# Mutational analysis of an antibody Fv designed against a Spirochaetota disulfide oxidoreductase

The target was a disulfide oxidoreductase from Spirochaetota, or possibly one domain of that protein. Its site comprised several helical segments and the short loops between them, presenting a mixture of hydrophobic residues, histidines and glutamates.

Target sequence: MEEKISREMTFQQVMERKPEAAEIMMKYGLHCIGCHISAYETVEEGARAHGISEDNIDNLLSELNKI

Starting antibody Fv: VH: QVQLVESGGNVVQPGRSLRLSCTASGFTFSSSIMHWVRQAPDKGLEWVAIIYTNPSVKFYADSVKGRFTISRDNSKDTLYLQMNSLRAEDTAVYYCAKVEFDPETGLIEEVWGQGTTVTVSS VL: DIQMTQSPSTLSASVGDRVTITCRASQSVSKNLAWYQQKPGKAPKLLIYKASTLESGVPSRFSGSGSGTEFTLTISGLQPDDFATYYCQQDYDGLTFGQGTKVEIK

Binder residues are marked HC (heavy chain) or LC (light chain), and unmarked residues belong to the target. Numbering runs sequentially along each chain and follows no antibody scheme. All structures and binding effects were computed, so they are plausible estimates rather than measurements. In each round, a script mutated the best design so far, called the parent.

## 1. HC T53I/LC Y49E

The HC T53I/LC Y49E variant was a poorer predicted binder than the starting design. HC Thr53 had hydrogen-bonded to Gln12 and Glu16, whereas isoleucine, lacking a hydroxyl, lost Gln12 and held Glu16 through packing and its backbone. LC Glu49 still lay against Ile37, but placed a charge beside this hydrophobic residue. Either change could have been responsible.

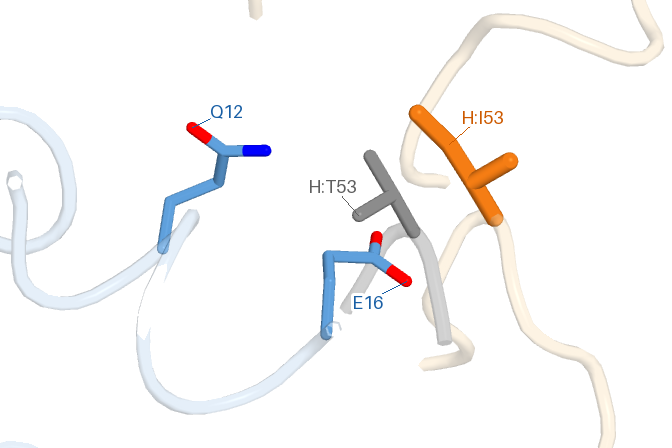
HC T53I beside Gln12 and Glu16, with the old side chain in gray, the new in orange and target residues in blue. Throughout, dashed lines are the polar contacts of just the one model drawn; the text goes by what most predictions agree on, which may be fewer bonds.

## 2. HC H35Q/HC F59S/LC D91S

Combining HC H35Q/HC F59S/LC D91S gave a much poorer predicted binder. In the parent, HC His35 touched His36, HC Phe59 covered Ile33 and Gly34, and LC Asp91 hydrogen-bonded along His36, Ile37 and Ser38. The variant could not be placed reliably on the target, so which interactions had failed remained unknown.

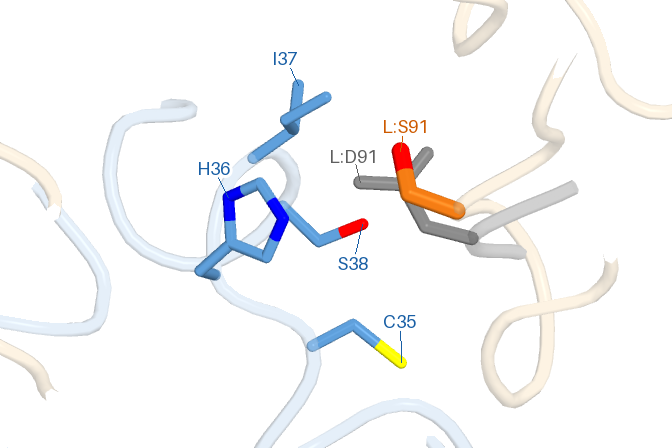
LC D91S with Cys35, His36, Ile37 and Ser38.

## 3. HC F59Y/HC I108V/LC G94V

With HC F59Y/HC I108V/LC G94V, the Fv became a far poorer predicted binder. HC Tyr59 lost Gly34, and the shorter HC Val108 no longer reached Tyr40. LC Val94 and HC Tyr52 gained hydrogen bonds to the target backbone, but LC Asp91 lost its bond to His36 and its packing against Cys35. The new bonds apparently did not make up for the losses.

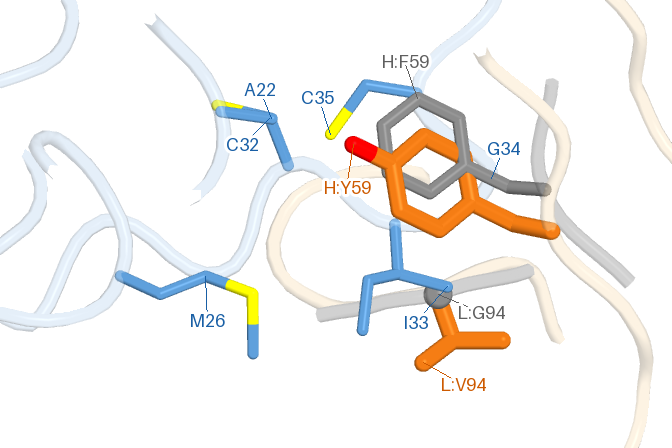
HC F59Y/LC G94V near Ile33, Gly34 and Cys35.

## 4. HC I50V/LC K50R

HC I50V/LC K50R produced a poorer predicted binder. Shortening HC Ile50 removed its packing against His36, while LC Arg50 failed to keep the lysine's salt bridge to Glu41 despite carrying the same charge. LC Asp91 also lost its hydrogen bond to His36. Both mutations were chemically conservative, yet each gave up a contact.

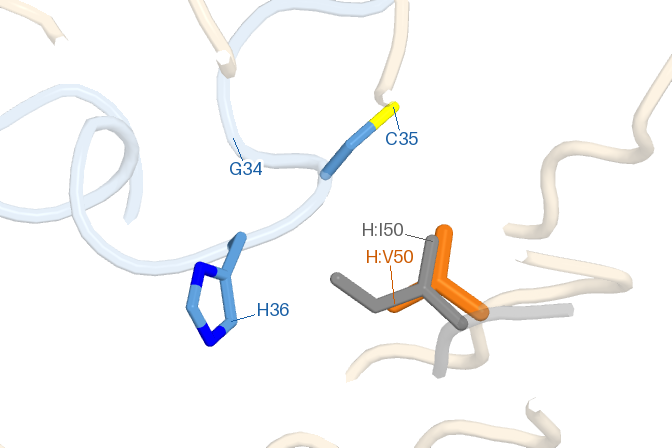
HC I50V alongside Gly34, Cys35 and His36.

## 5. HC S32A/HC F101L

The pair HC S32A/HC F101L yielded a better predicted binder, which became the parent. HC Leu101 rested against Tyr40 as phenylalanine had, and HC Ala32, like serine, only grazed that ring. The contacts did not explain the gain, although they showed that Tyr40 could accept an aliphatic partner at HC 101.

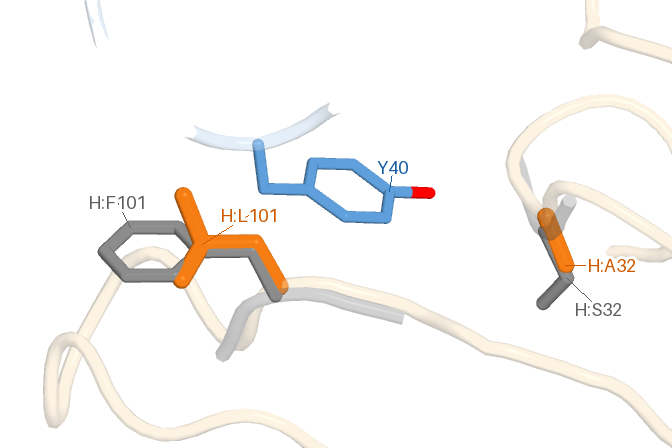
HC S32A/HC F101L around Tyr40.

## 6. HC V99T

HC V99T left predicted binding essentially unchanged and was not retained. Threonine, similar to valine in shape but more polar, kept the packing against His36 and Ile37 and the bond from its backbone to Tyr40. Packing against Tyr40 disappeared without evident cost.

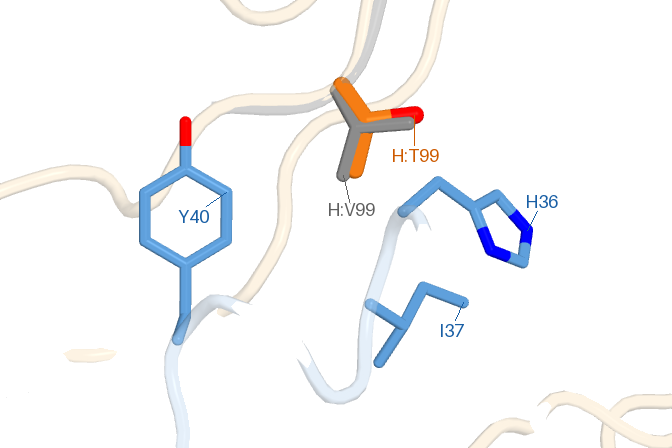
HC V99T with His36, Ile37 and Tyr40.

## 7. HC I33L

The HC I33L variant was a comparable predicted binder, and the parent was kept. Leucine lost isoleucine's contact with Gln12 but preserved both the packing and the backbone hydrogen bond with Tyr40, suggesting that this position did not need to reach Gln12.

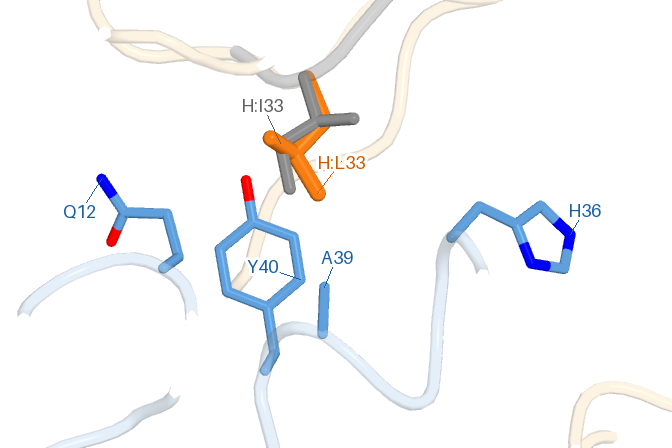
HC I33L near Gln12, His36, Ala39 and Tyr40.

## 8. LC N32Y/LC G94S/LC L95S

LC N32Y/LC G94S/LC L95S made a better predicted binder, and all three mutations were carried forward. LC Asn32 had hydrogen-bonded to Ser38; the longer tyrosine instead bonded to Glu41 and packed against Glu41 and Ala49. LC Tyr92 also gained a hydrogen bond to His50.

LC Ser94 remained peripheral, and LC Ser95 gave up most of leucine's contact with Cys35 and His36. His36 also lost contacts with HC Ile50, HC Val99 and LC Tyr36. The new tyrosine was a plausible source of the gain, but was not tested alone.

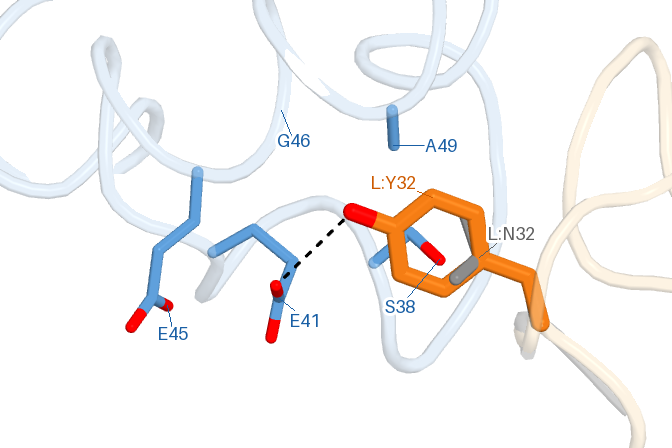
LC N32Y beside Ser38, Glu41 and Ala49.

## 9. LC D93K

The charge reversal LC D93K gave neither a better nor a poorer predicted binder and was not adopted. Lysine lay against His31 just as aspartate had, which suggested that this contact depended little on charge.

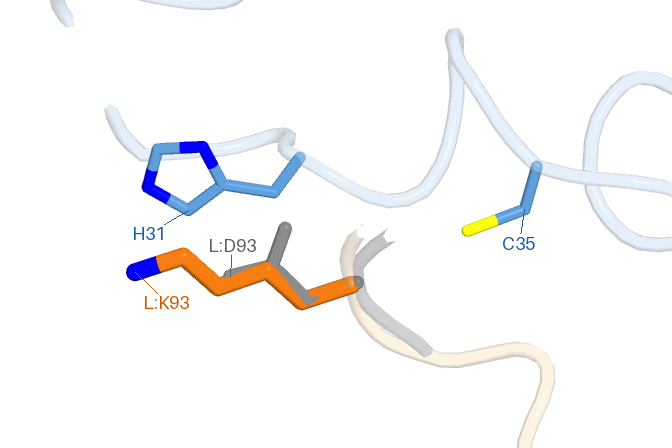
LC D93K with His31 and Cys35.

## 10. HC I33V/LC Y92N

Introducing HC I33V/LC Y92N resulted in a poorer predicted binder. HC Val33 retained isoleucine's contacts. LC Asn92 kept the main-chain bond to Cys32 but lost tyrosine's packing and hydrogen bond with His50. That loss seemed the likelier cause, and a new salt bridge from LC Lys31 to Glu45 did not rescue the variant.

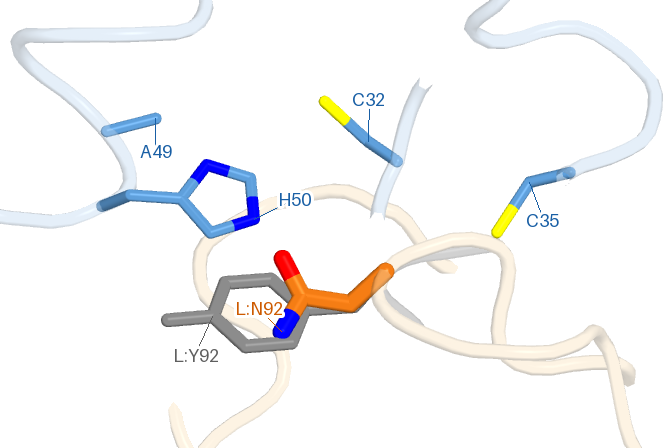
LC Y92N near Cys32 and His50.

## 11. HC H35F

On its own, HC H35F gave a better predicted binder, which replaced the parent. Phenylalanine packed against His36 as histidine had, and HC Ile50, HC Val99 and LC Tyr36 recovered their contacts with that residue. LC Gln89 and LC Asp91 lost hydrogen bonds to it, and HC Val99 lost contact with Ile37. The larger, nonpolar ring probably seated His36 more snugly between the chains.

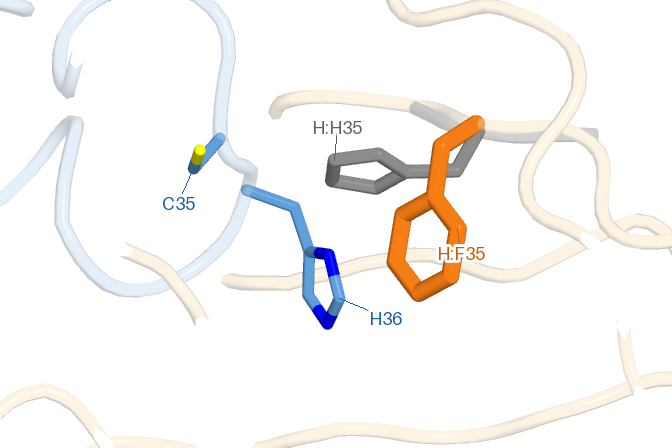
HC H35F beside Cys35 and His36.

## 12. HC V99I

After HC V99I, predicted binding stayed about level, so valine was kept. The larger isoleucine reached Ile37, and HC Glu110 gained a hydrogen bond to His36. However, HC Ile108 lost Ile37, HC Ile50 lost Gly34 and HC Ile33 lost its backbone bond to Tyr40. These changes may have cancelled out.

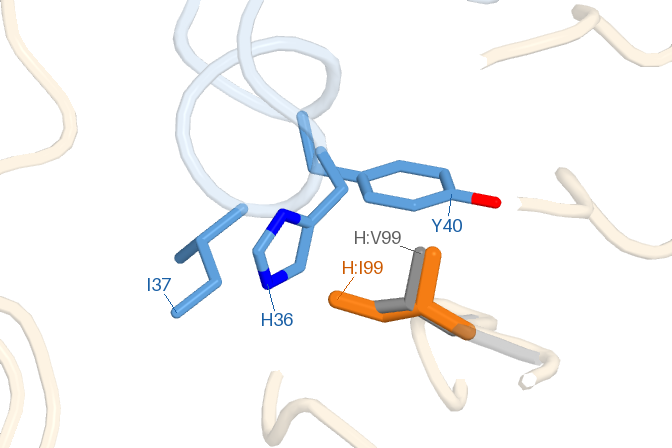
HC V99I among His36, Ile37 and Tyr40.

## 13. HC F35H/LC Y32N/LC D91G

The HC F35H/LC Y32N/LC D91G variant was a poorer predicted binder. HC His35 still met His36, and LC Asn32 bonded to Ser38 and Glu41 without tyrosine's packing. Glycine reduced the LC Asp91 network to a backbone bond with Ser38, while LC Leu46 and LC Tyr49 lost Ile37. Undoing round 11 probably contributed, so the cost of glycine itself was uncertain.

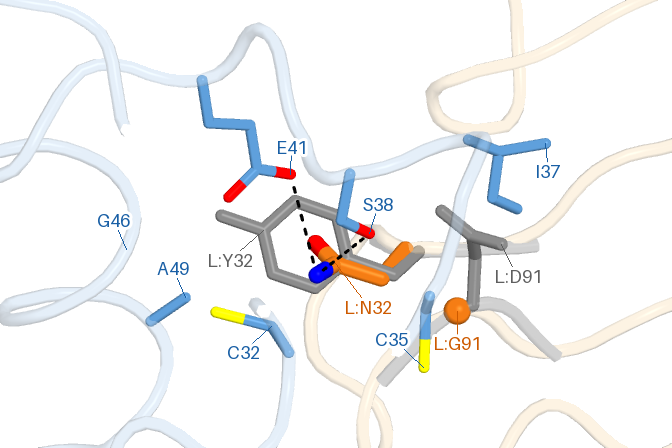
LC Y32N/LC D91G with Cys35, Ile37, Ser38 and Glu41.

## 14. LC Y49F/LC D91H/LC Y92E

LC Y49F/LC D91H/LC Y92E led to a poorer predicted binder. LC Phe49 and LC Glu92 preserved their predecessors' contacts. LC His91 still bonded to Ser38, but lost the packing against Cys35 and the bonds to the Ile37 and Ser38 backbone. A compact carboxylate is well suited to accepting bonds from successive backbone amides, making LC D91H the leading suspect.

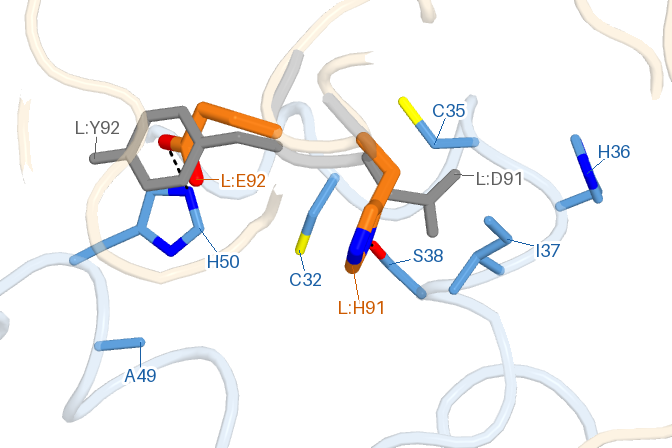
LC D91H/LC Y92E near Cys32, Ile37, Ser38 and His50.

## 15. HC N54L/HC F59L

The mutations HC N54L/HC F59L made the Fv a much poorer predicted binder. HC Asn54 had hydrogen-bonded to the backbone of Met15 and Glu16, whereas leucine could only pack nearby. HC Leu59 kept Ile33 but lost Met26 and Gly34, which the phenyl ring had covered. The main-chain bond between LC Tyr92 and Cys32 also disappeared. Both polar anchoring and surface coverage probably suffered.

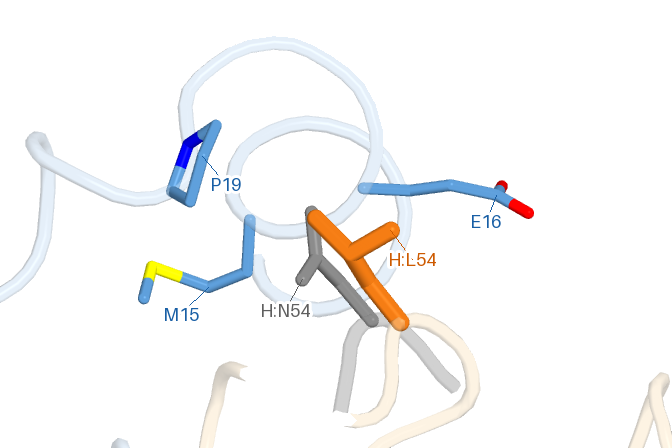
HC N54L alongside Met15, Glu16 and Pro19.

## 16. HC I33Y/HC N54H/LC Y49L

Carrying HC I33Y/HC N54H/LC Y49L, the design was a far poorer predicted binder. The bulky HC Tyr33 left Gln12 and reached Cys35, His36 and Ala39, while HC Val99 lost His36, possibly through crowding. HC His54 touched Pro19 without asparagine's hydrogen bonds, and LC Leu49 scarcely reached Ile37. These effects could not be separated.

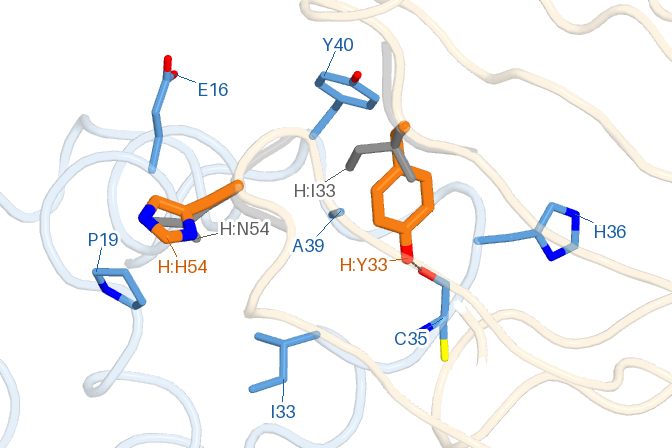
HC I33Y/HC N54H with Glu16, Pro19, Cys35, His36 and Tyr40.

## 17. HC I108P/LC S94N

HC I108P/LC S94N proved a poorer predicted binder than the parent. Proline kept Ile37 but lost Tyr40, as valine had in round 3, and LC Asn94 made only glancing contact. Some packing was gained elsewhere, but hydrogen bonds from HC Ile33 to Tyr40 and from LC Tyr36 to His36 were lost. Looser enclosure of Tyr40 was one plausible explanation.

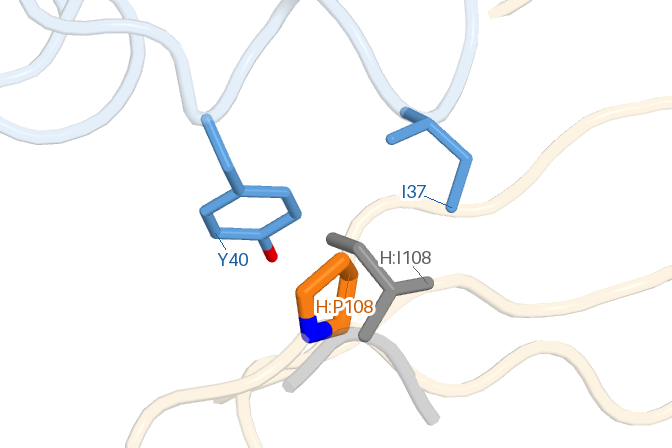
HC I108P beside Ile37 and Tyr40.

## 18. HC V99L/LC S30R

Together, HC V99L/LC S30R produced a much poorer predicted binder. Both residues gained contacts: HC Leu99 reached Ile37, and LC Arg30 packed against Ala49 and bonded to its backbone. Elsewhere, HC Tyr52 lost Ile33, HC Ile50 lost Gly34 and HC Ile33 lost its bond to Tyr40. The latter two losses had been tolerated in round 12, so the contacts did not readily explain so large a decline.

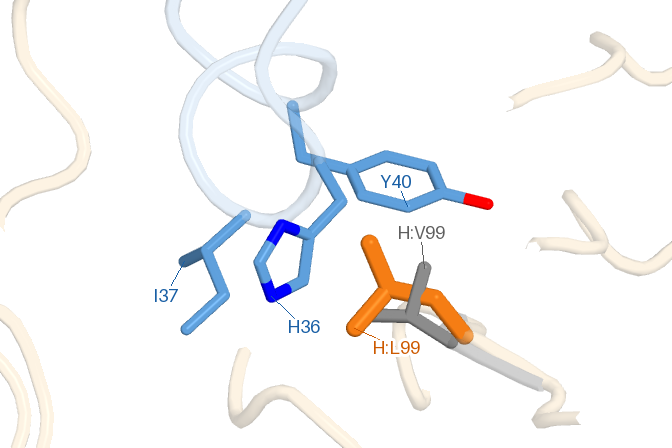
HC V99L near His36, Ile37 and Tyr40.

## The final design and the target's preferences

The best design was that of round 11, which carried HC S32A/H35F/F101L and LC N32Y/G94S/L95S. It was a far better predicted binder than the starting Fv, and its interface was modelled with confidence.

Final sequence: VH: QVQLVESGGNVVQPGRSLRLSCTASGFTFSSAIMFWVRQAPDKGLEWVAIIYTNPSVKFYADSVKGRFTISRDNSKDTLYLQMNSLRAEDTAVYYCAKVELDPETGLIEEVWGQGTTVTVSS VL: DIQMTQSPSTLSASVGDRVTITCRASQSVSKYLAWYQQKPGKAPKLLIYKASTLESGVPSRFSGSGSGTEFTLTISGLQPDDFATYYCQQDYDSSTFGQGTKVEIK

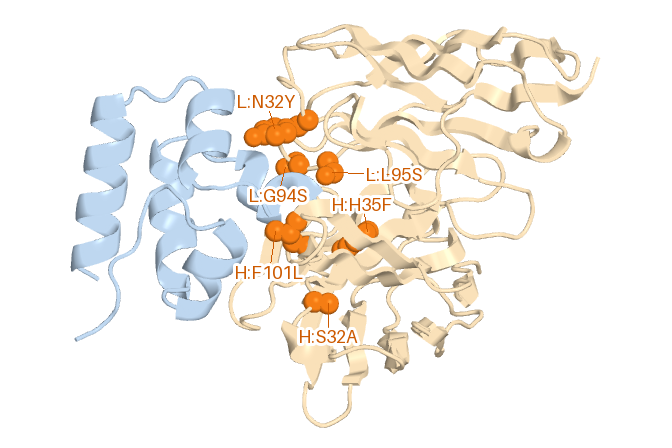
The final complex, with the target in pale blue, the binder in pale orange and side chains that differ from the start as orange spheres.

The predictions favored a largely hydrophobic enclosure around His36, Ile37 and Tyr40. Phenylalanine at HC 35 was the only improvement isolated by a single mutation. Combined mutations suggested keeping isoleucine at HC 50 and HC 108 and an aromatic ring at LC 49, and supported HC Leu101 together with HC Ala32.

Around this center, the favored designs held the target backbone with short polar side chains, LC Asp91 at Ile37 and Ser38 and HC Asn54 at Met15 and Glu16. HC Thr53 supplied a hydroxyl near Gln12, and LC Lys50 a positive charge for Glu41. Aromatic residues covered the flanks: HC Phe59 and the unmutated HC Tyr52 at Ile33, LC Tyr92 at His50, and LC Tyr32, introduced with serines at LC 94 and LC 95, at Glu41 and Ala49.

The predictions tolerated leucine at HC 33, lysine at LC 93 and β-branched alternatives at HC 99. They disfavored combinations that replaced the polar anchors or HC Phe59, shortened HC Ile50 or HC Ile108, or placed tyrosine at HC 33 or leucine at HC 99, even when new contacts formed in exchange.